User: The site on this blue (type 1) copper domain protein from Halomicrobium mixes nonpolar patches with charged side chains and exposed backbone. How can a nanobody cover it while compensating the polar groups for the water they lose?

Target: MLGTGVLGGCLSDSRDRTIAVGPGHRTVFEPEAVTVPSGATITWVLKSDNHNVVPATVPAGSDWEGTPGRPSITYGSGYSYETTFTISGTYDYFCQPHVDAGMTGSVVVE

Starting nanobody: QVQLQESGGGLVQPGGSLRLSCAASGRTDGTILMSWFRQAPGKEREFVATAAAAGGSTFYADSVQGRFTVSRDNAKNTVYLQMNSLKPEDTAVYYCAIIIRRSVGRYDLYWGQGTQVTVSS

Backbone model:
Amino acid sequence: MLGTGVLGGCLSDSRDRTIAVGPGHRTVFEPEAVTVPSGATITWVLKSDNHNVVPATVPAGSDWEGTPGRPSITYGSGYSYETTFTISGTYDYFCQPHVDAGMTGSVVVE
Amino acid sequence: QVQLQESGGGLVQPGGSLRLSCAASGRTDGTILMSWFRQAPGKEREFVATAAAAGGSTFYADSVQGRFTVSRDNAKNTVYLQMNSLKPEDTAVYYCAIIIRRSVGRYDLYWGQGTQVTVSS
């Protein structure tokens, strides 16, 4: 069985991940943490209104800026944002309007 | 386990300046965000500014953009808010908040007790 028993996503489709933003109107990123190989594309899909994706801590050399605009710029349900990560390390991010709820997540790039 | 102490609040005239400080102590390893919020009487608490660890990145509410500057001193575990060109609508209790990553996917949020800023002629 090709693809079975393989750890770490040897199939090219498994390297990319989708993160739900605010599913069920909860102030969370789901899953809250993902681990992907270098070169993977991460897609955030908003499931409720008033969210963004803002970097908190990124690896040295990363220029990742998250969703466009200042922290006051938010997006609504159905909005999709994606980026491809190449620099290895841990990317911590947050939703600025919901910092007070601790709405945070991580992408670990191997 | 983590304590936050705000300082620097007070009474100031419109157009004046204040500098707030918030010192974090305790188990602060893994701090990724240091933020300021404010709450005016009868209003919901609102975001003011965040200093993220990522390359010294800073973020501001539209209402304070260009007037307020947030900064961090990581050696002192302290975040500052320089408030210039103050207006009566900036009157509020200002709260410090920090987010600490304890492990991948596990974050803790801590709040200070607040410091009063009053802008009045």
């Amino acid at each position: 069985m090709l693809g079975t028993g393989v750890l770490g996503g040897c199939l090219s489709d498994s390297r990319d991940r989708t993160i739900a933003v605010g599913p069920g109107h909860r102030t969370v990123f789901e899953p809250e943490a993902v681990t992907v190989p270098s070169g993977a594309t991460i897609t955030w899909v908003l499931k409720s209104d008033n969210h963004n994706v803002v970097p908190a801590t990124v690896p040295a050399g990363s220029d990742w800026e998250g969703t466009p605009g200042r922290p006051s710029i938010t997006y609504g349900s159905g909005y999709s944002y994606e980026t491809t990560f190449t620099i290895s390390g841990t990317y911590d991010y947050f939703c600025q309007p919901h910092v007070d709820a601790g709405m945070t997540g991580s992408v670990v790039v191997e | 386990q983590v304590q936050l102490q705000e300082s620097g609040g007070g009474l100031v005239q419109p157009g004046g300046s204040l500098r707030l400080s918030c010192a974090a102590s305790g188990r602060t390893d893994g701090t990724i965000l240091m933020s300021w919020f404010r709450q005016a009487p009868g209003k919901e608490r609102e975001f003011v500014a965040t200093a993220a660890a990522a390359g010294g990145s800073t973020f501001y509410a539209d209402s304070v953009q260009g007037r307020f500057t947030v900064s961090r001193d990581n050696a002192k575990n302290t975040v500052y808010l320089q408030m210039n060109s103050l207006k009566p609508e900036d009157t509020a209790v200002y709260y410090c908040a920090i987010i600490i990553r304890r492990s991948v996917g596990r974050y803790d949020l801590y709040w200070g007790q607040g410091t009063q800023v009053t802008v009045s002629s």

Advisor: It needs to match each patch's chemistry. At the start, CDR1 and CDR2 gather around target Ala56 and Phe94, CDR3 lies across target Asp92 and Thr104, and the framework covers target Val99 and Asp100. Numbering is sequential along each chain, with no antibody scheme. All structures and outcomes here are predictions and may not reflect real binding.

User: With that nanobody as the template, is binding preserved, improved, or reduced following Y107K?

Advisor: Preserved, in the prediction. Binder Tyr107 rests against target Glu32, Thr104 and Gly105 and hydrogen-bonds to Asp92, Ser106 and the Gly105 backbone. Lysine keeps Thr104 and Ser106 and forms a salt bridge with Asp92, which may offset the lost contacts. The template is unchanged.

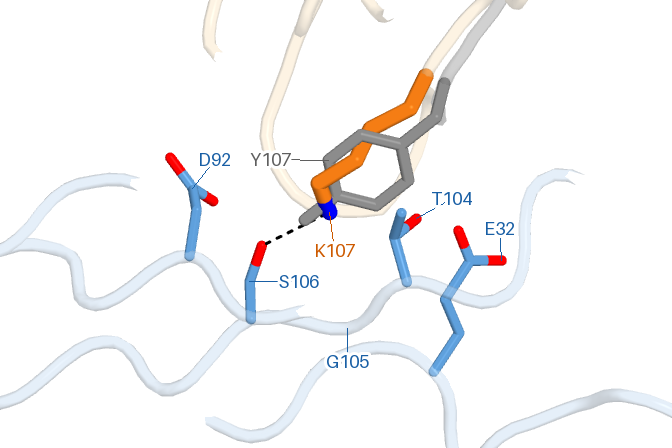
Y107K, with the old side chain gray, the new one orange, and target Glu32, Asp92, Thr104, Gly105 and Ser106 blue. Each close-up shows one of several predicted models, with close polar atoms joined by dashes; the text goes by what most predictions agree on, which may be fewer bonds.

User: Rate Y107W: helps, hurts, or neutral?

Advisor: It hurts predicted binding, so tyrosine stays. Tryptophan still covers target Thr104 and Gly105 but makes none of tyrosine's hydrogen bonds, suggesting that a ring alone does not satisfy this polar patch.

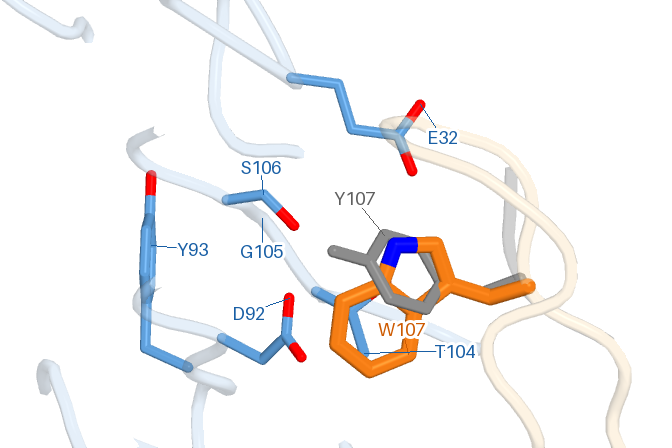
Y107W beside target Glu32, Asp92, Thr104, Gly105 and Ser106.

User: Does the G105P variant bind more tightly or more loosely than the template?

Advisor: More tightly, as modelled. Gly105 in CDR3 only grazes the target, whereas proline settles against target Glu32 and Ala33 and may stiffen the loop. Elsewhere, binder Leu33, Ala54 and Phe59 gain contacts, while binder Asp62 loses its salt bridge to target Arg70. G105P joins the template.

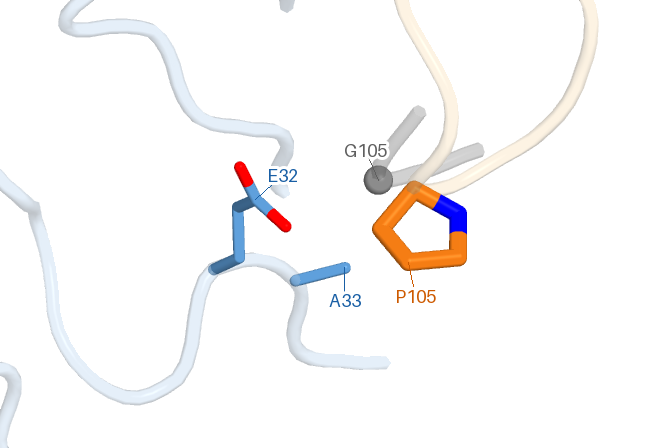
G105P beside target Glu32 and Ala33.

User: Does Y107N preserve, improve, or reduce binding?

Advisor: It reduces expected binding. In this template, binder Tyr107 leans only on target Thr104. Asparagine hydrogen-bonds to that residue instead, but binder Arg101 and Val104 lose packing against target Asp92 and Ser106, respectively. The short side chain may support CDR3 less well, and it is not kept.

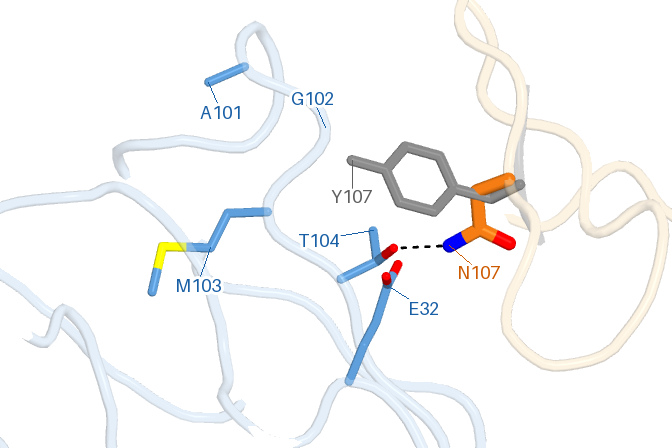
Y107N near target Glu32, Gly102, Met103 and Thr104.

User: Is S35D helpful, harmful, or neutral?

Advisor: Very harmful, by prediction. Serine and aspartate at this CDR1 position both just brush target Val99, but the contacts that binder Leu33, Ala54 and Phe59 gain with G105P disappear. A carboxylate may be costly to bury near target Val99 and the acidic Asp100. Serine stays.

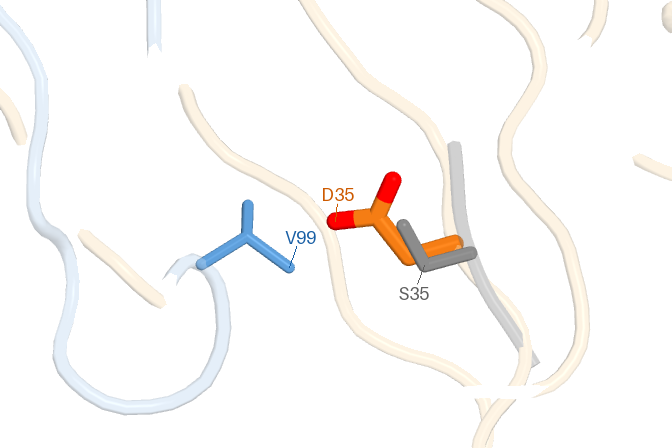
S35D beside target Val99.

User: Is binding tighter or looser with V104H?

Advisor: It is predicted to be far looser. Val104 in CDR3 sits against target Ser106 and Val108, while histidine finds no lasting contact. This strand surface seems to suit a compact nonpolar group better than a larger polar ring. The template keeps valine.

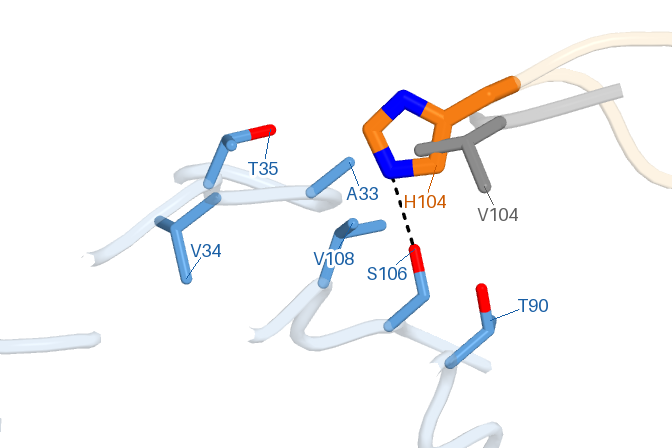
V104H near target Ala33, Thr90, Ser106 and Val108.

User: Following A53P, is binding preserved, improved, or reduced?

Advisor: Reduced, as computed. Ala53 in CDR2 makes a main-chain hydrogen bond with target Ala56. Proline only skims Ala56 and Thr57, and binder Ala54 loses its own bond to Ala56 too. With no amide hydrogen and a constrained backbone, proline probably disrupts this pairing, and it is dropped.

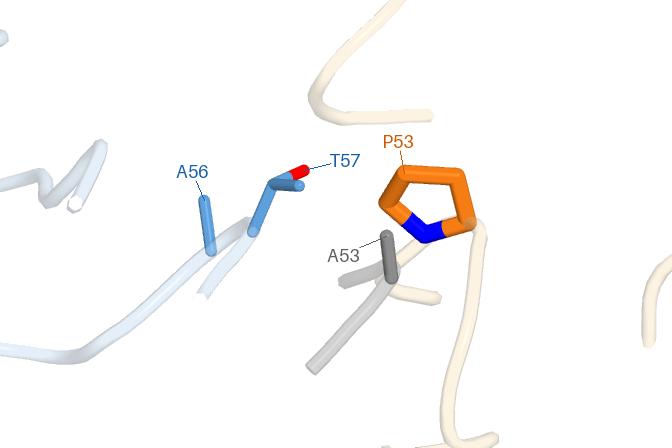
A53P beside target Ala56 and Thr57.

User: Rate I32T: helps, hurts, or neutral?

Advisor: It hurts predicted binding greatly. Ile32 in CDR1 spans target Ala56 and Asp92, which threonine hardly reaches, and binder Ile99 also comes away from target Thr104. The smaller, more polar side chain likely leaves this space underfilled. Isoleucine stays.

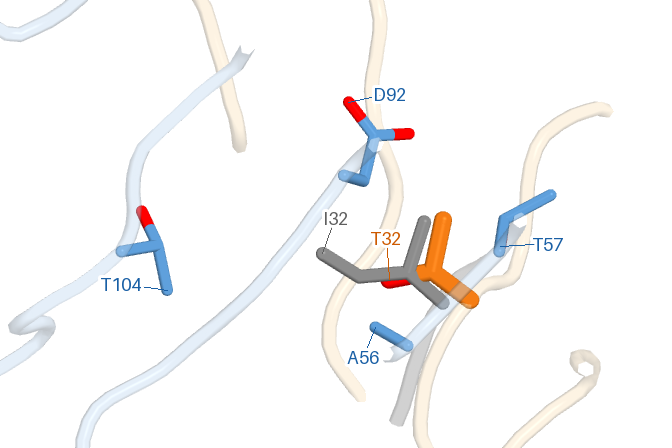
I32T near target Ala56, Thr57, Asp92 and Thr104.

User: Does F59L tighten or loosen binding?

Advisor: Neither; it is expected to bind about as well. Leucine in CDR2 meets the same target residues as phenylalanine, Val54, Pro71, Phe94 and Gln96, so aromaticity appears dispensable. Binder Ser57 gains a backbone hydrogen bond to target Pro55 as binder Ala54 loses one to target Ala56. The template keeps phenylalanine.

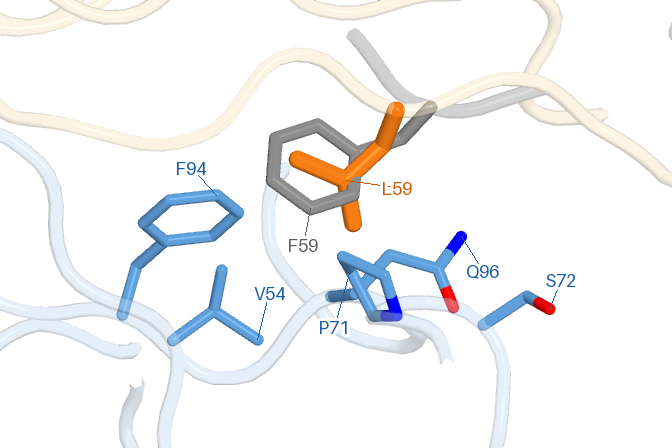
F59L among target Val54, Pro71, Phe94 and Gln96.

User: The next step combines A53L, F59I and R101Y. Is binding preserved, improved, or reduced?

Advisor: Greatly reduced in the prediction, and the nanobody sits differently. Binder residue 53 loses its backbone bond to target Ala56, and residue 59 leaves its patch for target Ala101. Replacing Arg101 in CDR3 removes a salt bridge with target Asp92, and tyrosine finds no stable partner. No single mutation can be blamed, and none is kept.

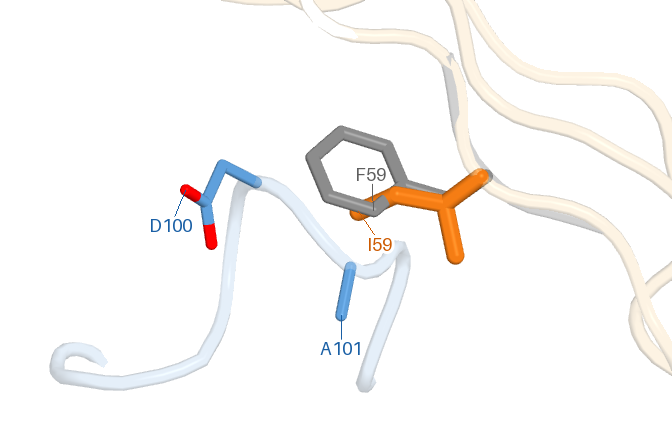
F59I near target Asp100 and Ala101, with the old binder laid onto the new pose.

User: Does S35W help, hurt, or make no difference?

Advisor: It is about neutral, as modelled. Tryptophan presses on target Val99, which serine scarcely reaches, but binder Leu33 and Phe37 lose their hold on that residue, and Phe37 also leaves target Asp100. Bulk seems tolerated here, unlike aspartate's charge, but largely trades one contact for another. Serine remains.

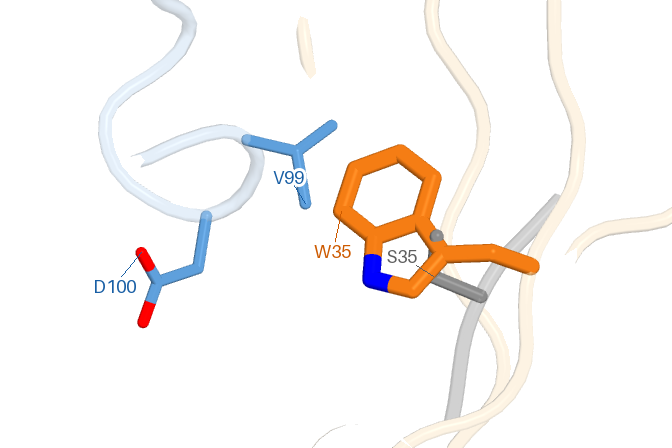
S35W beside target Val99 and Asp100.

User: Does the A54G variant bind more tightly or more loosely?

Advisor: Neither; predicted binding is similar. Glycine in CDR2 keeps the backbone hydrogen bond to target Ala56 but gives up alanine's packing against Pro55, Ala56 and Val58. Binder Leu33 and Ala53 lose contacts too, and the structure does not explain why this costs so little. The template stands.

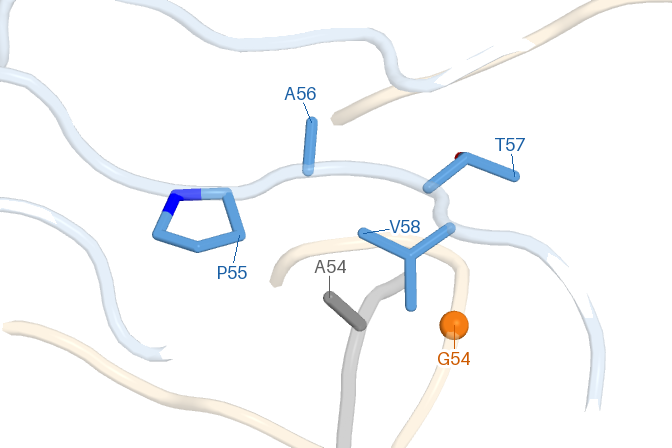
A54G beside target Pro55, Ala56, Thr57 and Val58.

User: Is binding preserved, improved, or reduced following A52V?

Advisor: Improved, by prediction. Ala52 in CDR2 only brushes the target, whereas valine rests against target Ala56 and Phe94, plausibly filling a small nonpolar gap. Binder Leu33 and Phe59 yield their respective contacts with those residues, and binder Asp62 regains its salt bridge to target Arg70. The template now carries G105P and A52V.

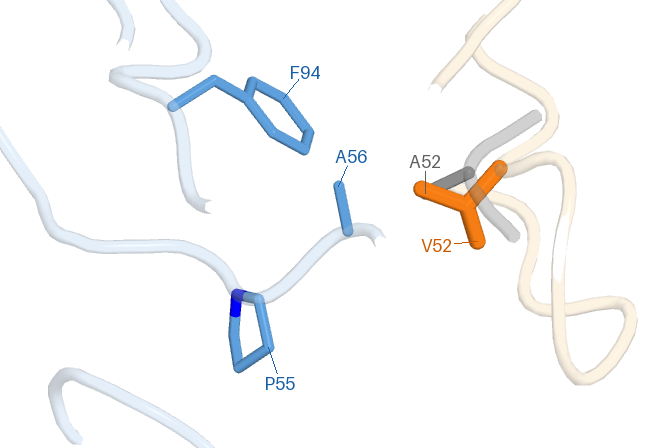
A52V beside target Pro55, Ala56 and Phe94.

User: Rate A53L on its own: helps, hurts, or neutral?

Advisor: Neutral, as computed. In this template, neither alanine nor leucine at binder position 53 holds a consistent target contact, though the salt bridge to target Arg70 is lost. Leucine may be tolerated because, unlike proline, it leaves the backbone chemistry intact. Alanine stays.

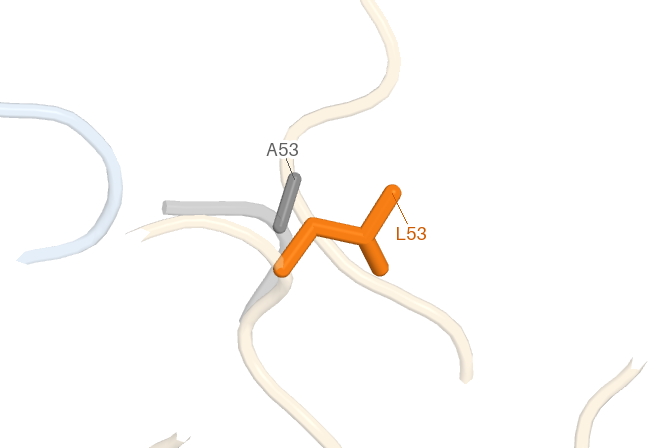
A53L, with no target residue close enough to be drawn.

User: Is binding tighter or looser with I32L?

Advisor: Looser, in the prediction. Both isomers contact target Ala56 and Asp92, but binder Asp62 loses its hydrogen bond to target Ser72, and binder Tyr107 its packing against target Asp92. Branching may matter, although the local contacts do not show how. The template keeps isoleucine.

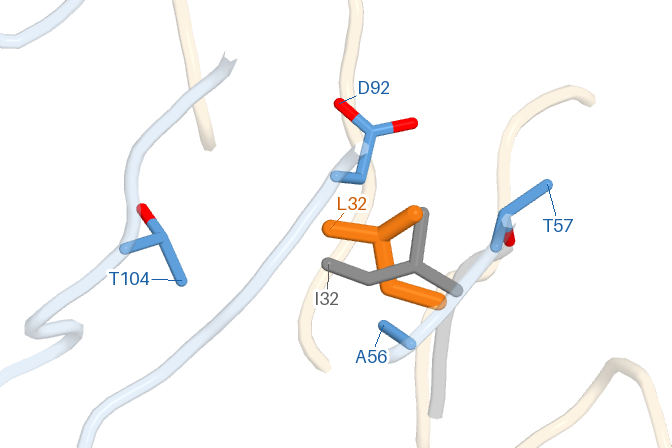
I32L near target Ala56, Thr57, Asp92 and Thr104.

User: With G55R, S57R and Y107K in one step, is binding preserved, improved, or reduced?

Advisor: Improved, as modelled, and all three enter the template. Gly55 and Ser57 in CDR2 have no regular partners. Arg55 reaches target Asp63, hydrogen-bonding to its backbone, and forms a salt bridge with target Glu65, while Arg57 only grazes target Pro55 and Glu65. Binder Lys107 keeps tyrosine's hydrogen bonds to target Gly105 and Ser106 and makes a salt bridge with Asp92.

Positive charge plausibly complements these acidic patches. Y107K alone is neutral on the starting template, but neither arginine appears separately, so the gain belongs to the combination.

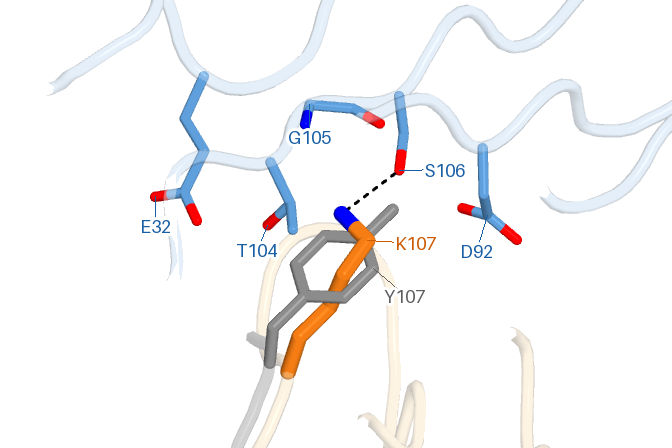
Y107K beside target Glu32, Asp92, Thr104, Gly105 and Ser106.

User: Which design comes out best overall?

Advisor: The one carrying A52V, G55R, S57R, G105P and Y107K. It is predicted to bind far better than the starting nanobody, and its interface is modelled with confidence.

Final sequence: QVQLQESGGGLVQPGGSLRLSCAASGRTDGTILMSWFRQAPGKEREFVATAVAARGRTFYADSVQGRFTVSRDNAKNTVYLQMNSLKPEDTAVYYCAIIIRRSVPRKDLYWGQGTQVTVSS

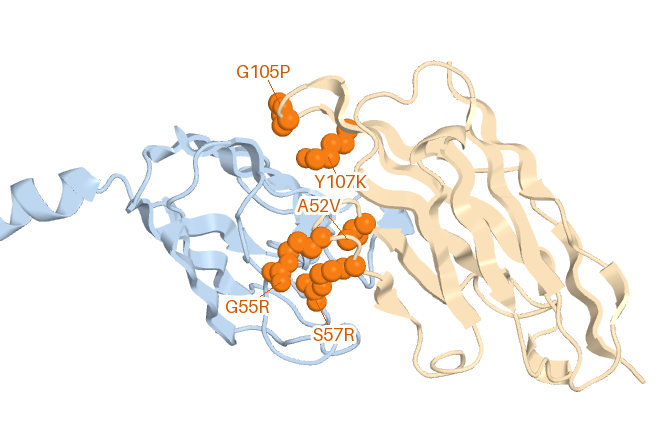
The whole final complex, with the target pale blue, the binder pale orange, and side chains that differ from the start as orange spheres.

User: What does this target want from a binder?

Advisor: The predictions favor closely fitted nonpolar side chains on the binder: Ile32 and Val52 around target Ala56, Val104 against target Val108, and Pro105 beside target Glu32. Binder position 59 accepts phenylalanine or leucine, and positions 53 and 54 appear to need a backbone able to pair with target Ala56. Binder Phe37, Leu109 and Trp111 cover the helix at target Asp100, though no mutation probes them.

Near the target's acidic groups, the predictions favor long hydrogen-bond donors: binder Arg101 and either lysine or tyrosine at 107 facing target Asp92, and, as part of a combination, binder Arg55 facing target Glu65. On the binder, they argue against aspartate at 35, proline at 53, histidine at 104, threonine or leucine at 32, and tryptophan or asparagine at 107.